Mutating a minibinder against a DUF2187 domain-containing protein

The target is a DUF2187 domain-containing protein from Listeriaceae, or possibly one domain of it.

Target sequence: MITIDDIKVGDIVQTKNRTVAMGGIIVRPHKKLKVASVRENFIKVSTNPRTLSASIWEIPITSVRILEQK

The starting binder, an 81-residue helical minibinder: SPKDFLIELKEIMRDNMKKKGKYDKKFEKKIEKIVKEGRKNSKSKDEVENVMFEIAAEVMKYMGDKSRDFVLDFNDLIDKL

A model of the two together, with the target as the first chain:
């Protein structure tokens, strides 16, 4: 189980399964994402490190596993 | 080909914009540029998916509360990738 204390901004995480992001779009299983911010139950993640503000998606913290810690 | 998904996504966007009365040629040209660059630069399904998310964020911002059908069509497409 991943908690807010385990995840840091800049970490690389991966979706465990097909995940519904805020707004209703689907993120595929095993998608690698960079953590842009951490909230109590949600993380904001980026798929594009160059344009973080344009590709920020919010997904449950429980939907990911940590691949790489900064 | 994963790159063809970007063309299909643009067509899904166009059809949804027209159905909802929000078609704008200037906006479509903006997305066309993203599609063209994405097709040129993407080397994997993962990178194509990243471009699809970029396009989706733009379309959802543009269409606002009229974006539900686009989201459903996007999800059907992403499930095929």
């Amino acid at each position: 189980m991943i908690t807010i204390d385990d995840i840091k901004v800049g970490d690389i995480v991966q979706t465990k399964n097909r995940t519904v992001a805020m707004g209703g779009i689907i993120v595929r299983p095993h998608k690698k994402l960079k953590v842009a911010s951490v909230r109590e139950n949600f993380i904001k993640v980026s798929t594009n490190p160059r344009t973080l503000s344009a590709s920020i998606w919010e997904i449950p913290i429980t939907s990911v596993r940590i691949l790489e810690q900064k | 080909s994963p790159k063809d998904f970007l063309i299909e996504l643009k067509e899904i966007m166009r059809d949804n914009m027209k159905k909802k009365g929000k078609y704008d040629k200037k906006f479509e040209k903006k997305i066309e540029k993203i599609v063209k660059e994405g097709r040129k630069n993407s080397k994997s399904k993962d990178e194509v998916e990243n471009v699809m998310f970029e396009i989706a964020a733009e379309v959802m911002k543009y269409m606002g509360d009229k974006s539900r059908d686009f989201v459903l069509d996007f999800n059907d497409l992403i499930d095929k990738l």

The site on the target comprises strand residues G24, I25, I26, V27, K31 and W57 and loop residues G23, R28, T47, P49 and S55. It offers hydrophobic side chains, backbone groups and two positive charges, and the binder faces it with helices 3 and 4.

All structures and binding outcomes here are computed predictions, not measurements. Each trial mutates the parent, the best design so far, and is compared with it.

1. Problem: Binder F53, in helix 3, rests against target I25, V27, T47 and W57. Does F53->G reduce predicted affinity? Solution: Yes, it reduces it. G53 holds no lasting contact, and the binder docks differently. Losing the ring probably leaves this hydrophobic patch without a partner. F53 stays.

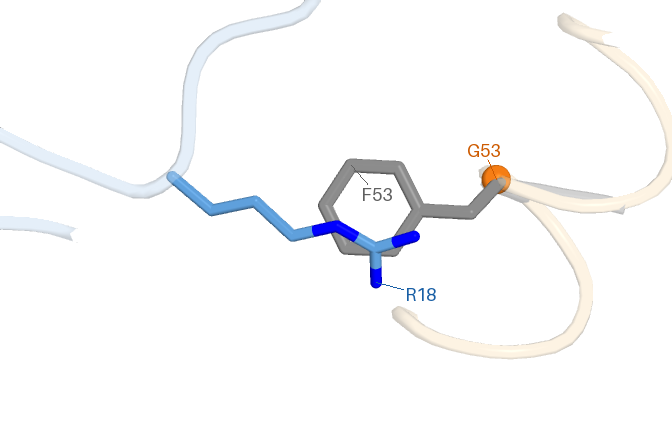
F53->G near target R18, with the parent overlaid on the new pose, the old side chain gray, the new orange and the target's residues blue. Dashes in these pictures mark polar contacts in a single prediction; the description keeps to bonds found in a majority of the models.

2. Problem: Binder F53 covers that same patch, while L81, at the binder's end, lies against target R28. Are F53->P and L81->V expected to increase affinity? Solution: No; a decrease is expected. P53 reaches only target T47 and V81 grazes R28, although binder E54 gains a hydrogen bond to target N48. Lost packing or a proline-strained helix may be responsible, but neither mutation is isolated. Both are dropped.

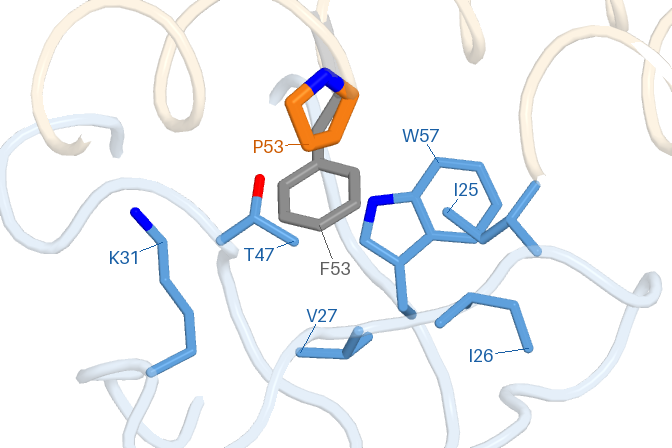
F53->P with target I25, I26, V27, K31, T47 and W57.

3. Problem: Binder A56, in helix 3, just brushes target W57. Does A56->V damage the interface? Solution: No, predicted binding likely holds. The binder sits differently, with V56 lightly touching target V20. The extra bulk brings no evident advantage, so the parent stays.

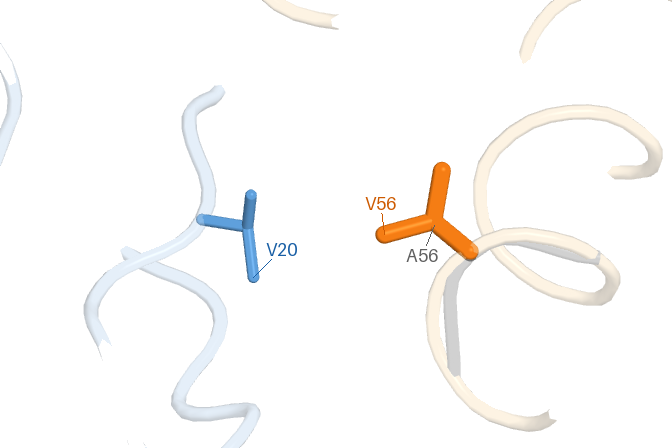
A56->V near target V20, with the parent overlaid on the new pose.

4. Problem: In helix 4, binder I78 contacts target I26 and R28, and binder D79 forms a salt bridge with target R18. Is I78->R with D79->G a gain, a loss or neutral for binding? Solution: A large predicted loss, with no reliable placement of the binder. Arginine may repel target R28, while glycine removes a charge partner and may loosen the helix. Either could matter, and neither is kept.

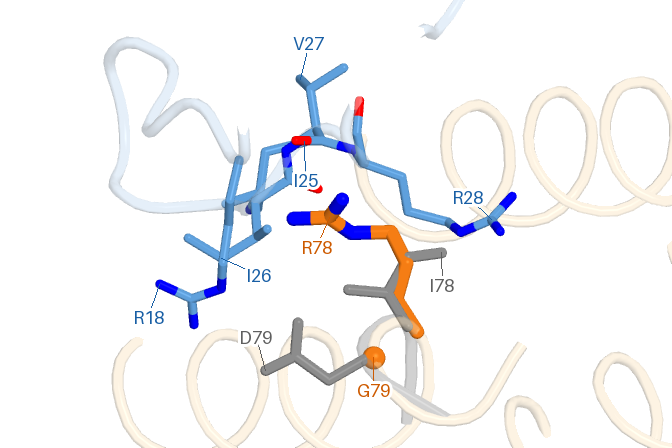
I78->R and D79->G overlaid on the parent's pose, with target R18, I25, I26, V27 and R28.

5. Problem: Binder E49, in helix 3, forms salt bridges with target R28 and K31 and hydrogen-bonds to the R28 backbone. Binder N75, in helix 4, hydrogen-bonds to the backbone of target G24 and I26. What consequence do E49->T and N75->S have? Solution: Predicted binding becomes much weaker, and the docking is uncertain. Threonine lacks the charge and serine may be too short to span the backbone groups, though their effects cannot be separated. The parent stays.

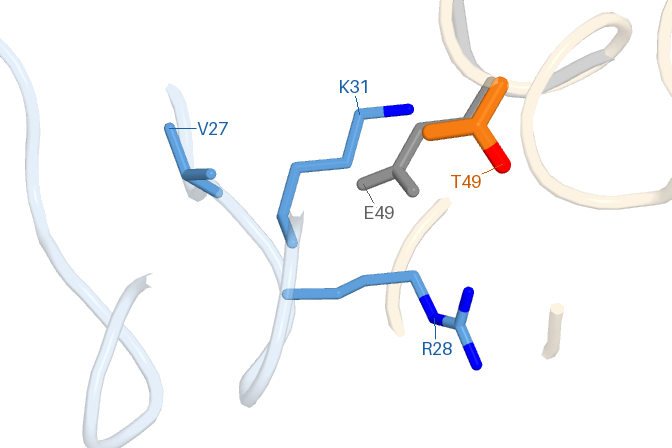
E49->T overlaid on the parent's pose, with target V27, R28 and K31.

6. Problem: Binder V71, in helix 4, sits against target G24 and I25. What does V71->L do to affinity? Solution: It reduces predicted affinity. L71 only skims target G23, and binder I78 loses its packing against target I26. The longer leucine probably fits poorly so close to the strand. V71 stays.

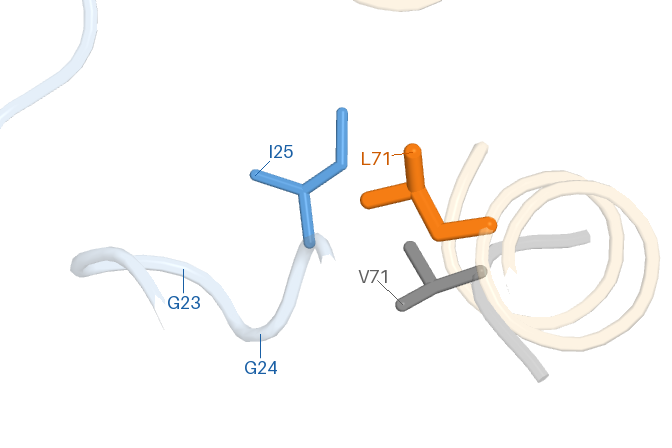
V71->L with target G23, G24 and I25.

7. Problem: Binder E58, in helix 3, makes no consistent contact with the target. Does E58->L reduce affinity? Solution: No, it raises predicted affinity. L58 has no regular target partner either, so contacts do not explain the gain; leucine might stabilize the binder's own fold. This variant becomes the parent.

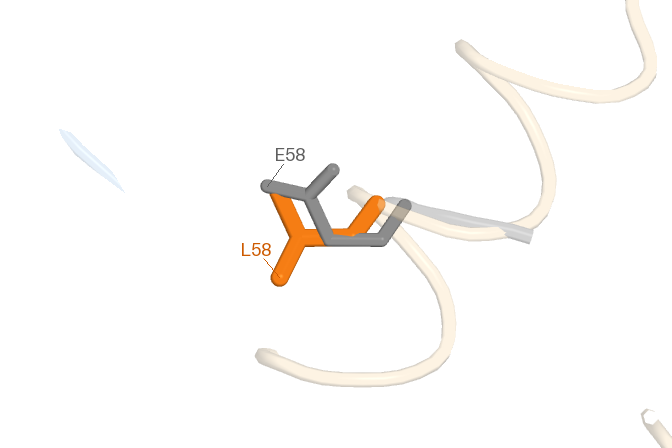
E58->L, with no target residue close enough to draw.

8. Problem: Binder N50, in helix 3, hydrogen-bonds to target K31. Is N50->H expected to increase affinity? Solution: No; a decrease is expected. H50 leans on target N48 and loses the bond to K31. The ring probably cannot place an acceptor where the small amide does. N50 stays.

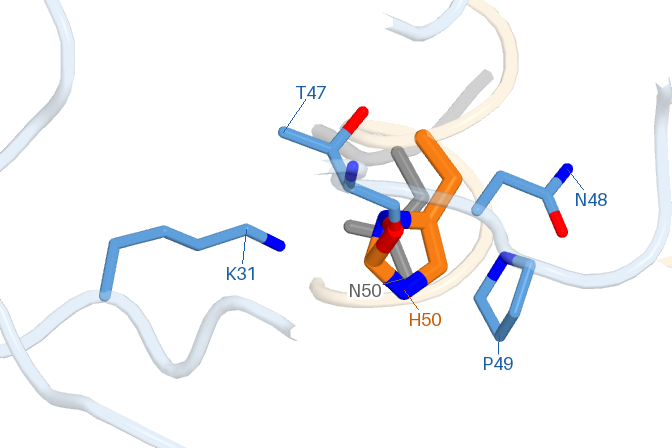
N50->H with target K31, T47, N48 and P49.

9. Problem: Binder E49 lies against target R28 and K31, pairing with both charges. Does E49->Y damage the interface? Solution: Yes, predicted binding likely suffers greatly. No dependable bound arrangement emerges. A bulky, neutral ring presumably cannot replace a carboxylate between two positive side chains. The mutation is dropped.

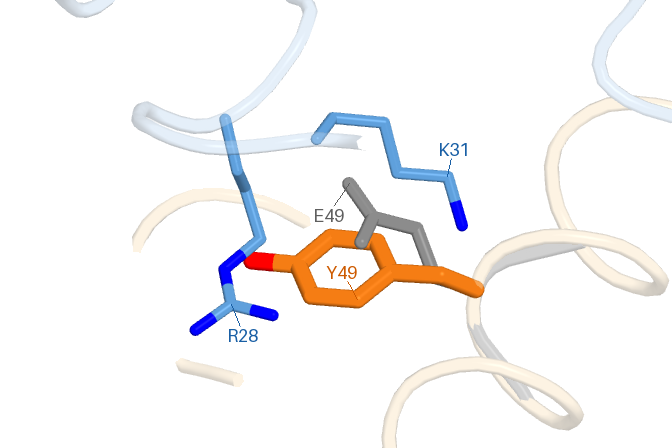
E49->Y overlaid on the parent's pose, with target R28 and K31.

10. Problem: Binder D46, in helix 3, holds target K31 through a salt bridge and a hydrogen bond from its own backbone. Binder N75 bonds to the backbone of target G24 and I26 and touches I25. Is D46->G with N75->R a gain, a loss or neutral? Solution: A large predicted loss, and the binder cannot be placed with confidence. Glycine removes an acid and arginine may crowd the strand, so either could contribute. The parent stays.

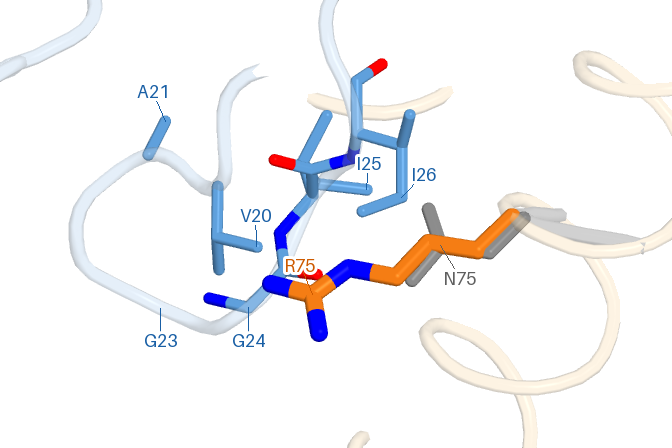
N75->R overlaid on the parent's pose, with target V20, A21, G23, G24, I25 and I26.

11. Problem: Binder Y62, in helix 3, has no persistent target contact, while binder I78 rests on target I26 and R28. What consequence do Y62->F and I78->L have? Solution: Predicted binding becomes stronger. F62 still lacks a target partner, and L78 only grazes target I26. Binder D46 gains a salt bridge to target R28 but loses its backbone bond to K31, and binder F53 now also reaches K31. The interface may settle more favorably, but neither mutation can take the credit alone. Both enter the parent.

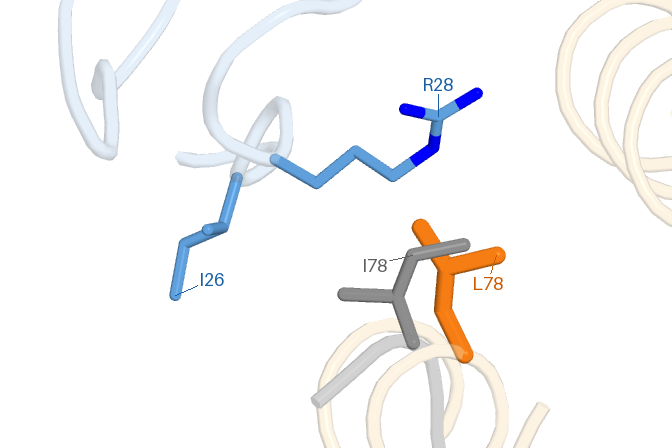
I78->L with target I26 and R28.

12. Problem: In this parent, binder E49 still bridges target R28 and K31. What does E49->S do to affinity? Solution: It sharply reduces predicted affinity. The binder shifts, and S49 hydrogen-bonds to target R18 instead. Short, neutral serine apparently cannot hold the basic pair. E49 stays.

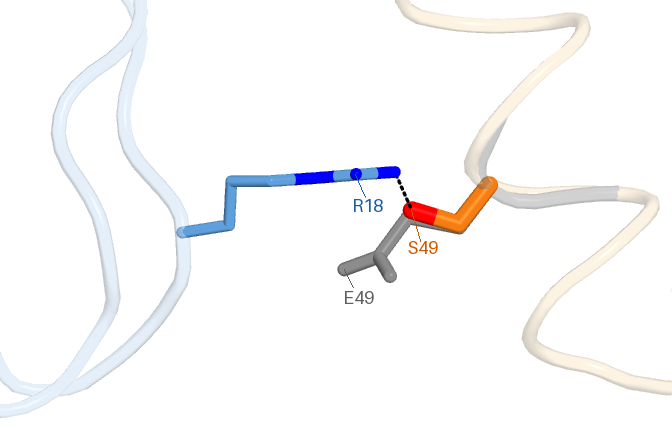
E49->S near target R18, with the parent overlaid on the new pose.

13. Problem: Binder F53 contacts target I25, V27, K31, T47 and W57. Does F53->Q reduce predicted affinity? Solution: Yes, greatly. Q53 retains only target T47 and W57. Binder D46 moves from target R28 to K31, while binder E49 loses its salt bridge to K31 and gains a bond to the R28 backbone. A polar amide probably covers the hydrophobic patch poorly, unsettling the neighboring charge pairs. F53 stays.

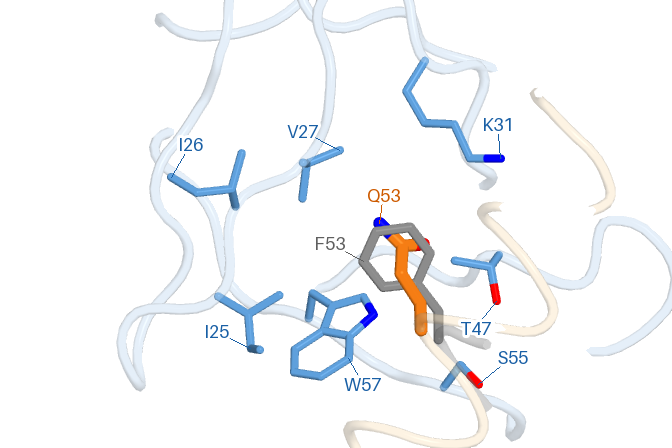
F53->Q with target I25, I26, V27, K31, T47, S55 and W57.

14. Problem: Binder D46 forms a salt bridge with target R28. Is D46->N expected to increase affinity? Solution: No; a large decrease is expected. N46 keeps no stable contact, and the binder docks another way. Asparagine is nearly the same size as aspartate, which points to lost charge as the likely cause. D46 stays.

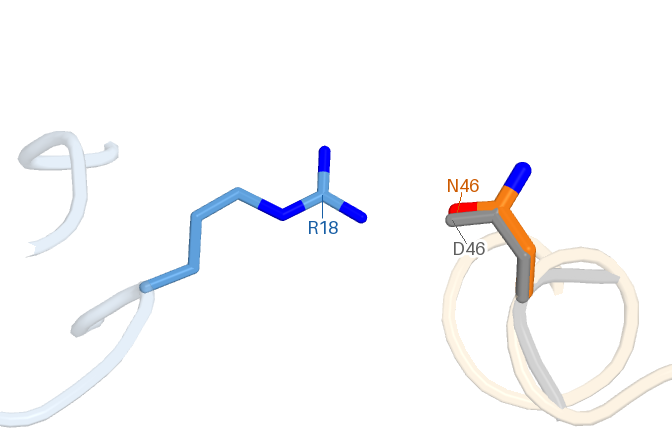
D46->N near target R18, with the parent overlaid on the new pose.

15. Problem: The backbone of binder E54, in helix 3, hydrogen-bonds to target S55, and binder F74, in helix 4, presses on target I25. Do E54->P and F74->Y damage the interface? Solution: Yes, predicted binding likely suffers badly. In an altered pose, P54 has no lasting target contact and Y74 meets target V20. Proline may distort the helix, or the added hydroxyl may resist burial; this pair cannot tell us which. Both are dropped.

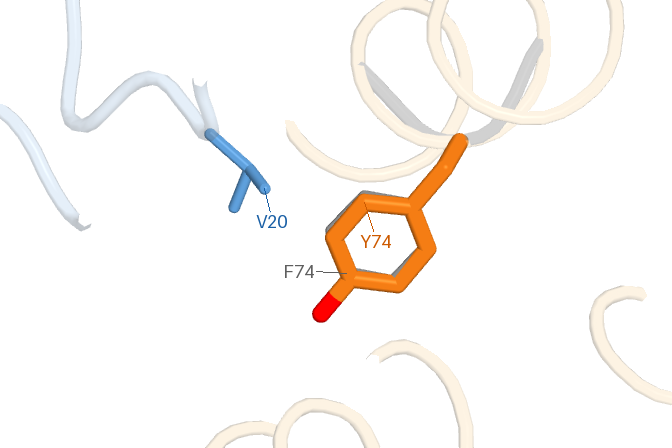
F74->Y near target V20, with the parent overlaid on the new pose.

16. Problem: Binder E49 pairs with target R28 and K31. Is E49->K a gain, a loss or neutral? Solution: A large predicted loss. The binder is repositioned, and K49 finds no steady partner. Lysine removes both salt bridges and probably adds repulsion. The parent stays.

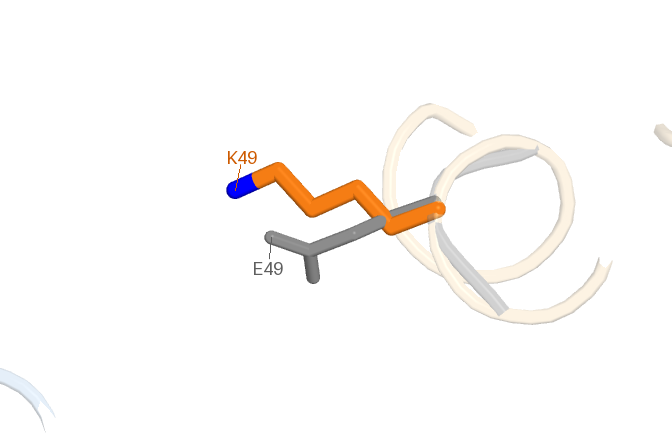
E49->K, with the parent overlaid on the new pose and no target residue close enough to draw.

17. Problem: Binder D46 pairs with target R28. What consequence does D46->E have? Solution: Essentially none; predicted binding is about the same. E46 forms salt bridges with both target R28 and K31. Set beside D46->N, this suggests that charge matters more here than length. The parent is retained.

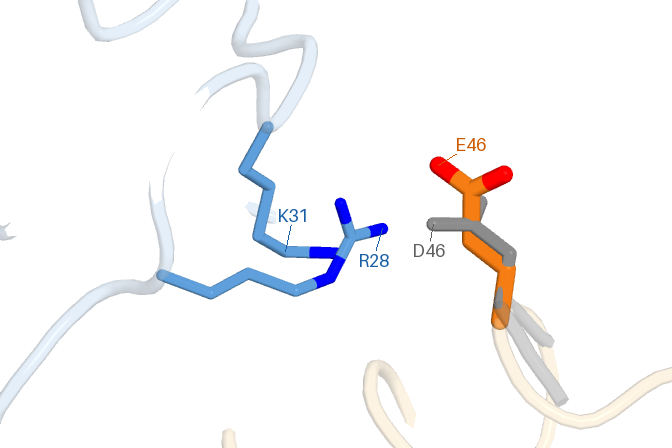
D46->E with target R28 and K31.

The best design comes from trial 11. It carries E58->L, Y62->F and I78->L, has a confidently modelled interface, and is predicted to bind far better than the starting binder.

Final sequence: SPKDFLIELKEIMRDNMKKKGKYDKKFEKKIEKIVKEGRKNSKSKDEVENVMFEIAALVMKFMGDKSRDFVLDFNDLLDKL

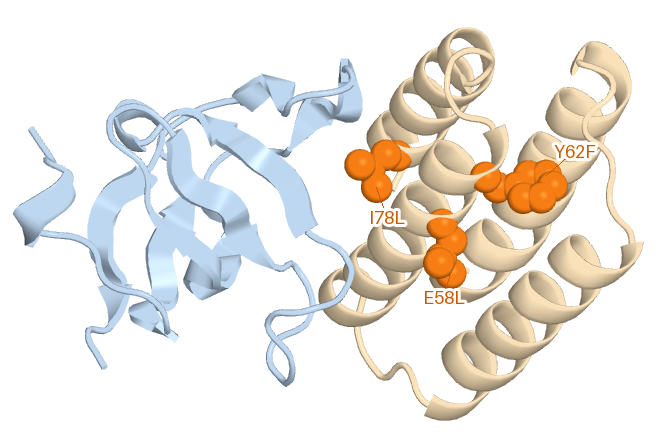
The final complex, with the target pale blue, the binder pale orange and the side chains that differ from the start as orange spheres.

Against this target, the predictions favor acids beside a hydrophobic anchor. Facing target R28 and K31, they favor glutamate at binder position 49, either aspartate or glutamate at 46, and the small amide of N50. At binder position 53, they favor phenylalanine, spread over target I25, V27, T47 and W57. Binder A56, A57, M60, V71 and F74 extend the nonpolar surface, with valine preferred to leucine at 71. Binder N75 bonds to the backbone of target G24 and I26 and looks worth keeping, though it is only changed alongside other residues.

The predicted gains come with hydrophobic substitutions at the interface's edge or away from it, at binder positions 58, 62 and 78, the last two tested only together. The predictions disfavor removing the charge at binder 46 or 49, reversing it at 49, and making 53 small or polar. Every variant that puts glycine or proline into the contacting helices is also predicted to bind more weakly.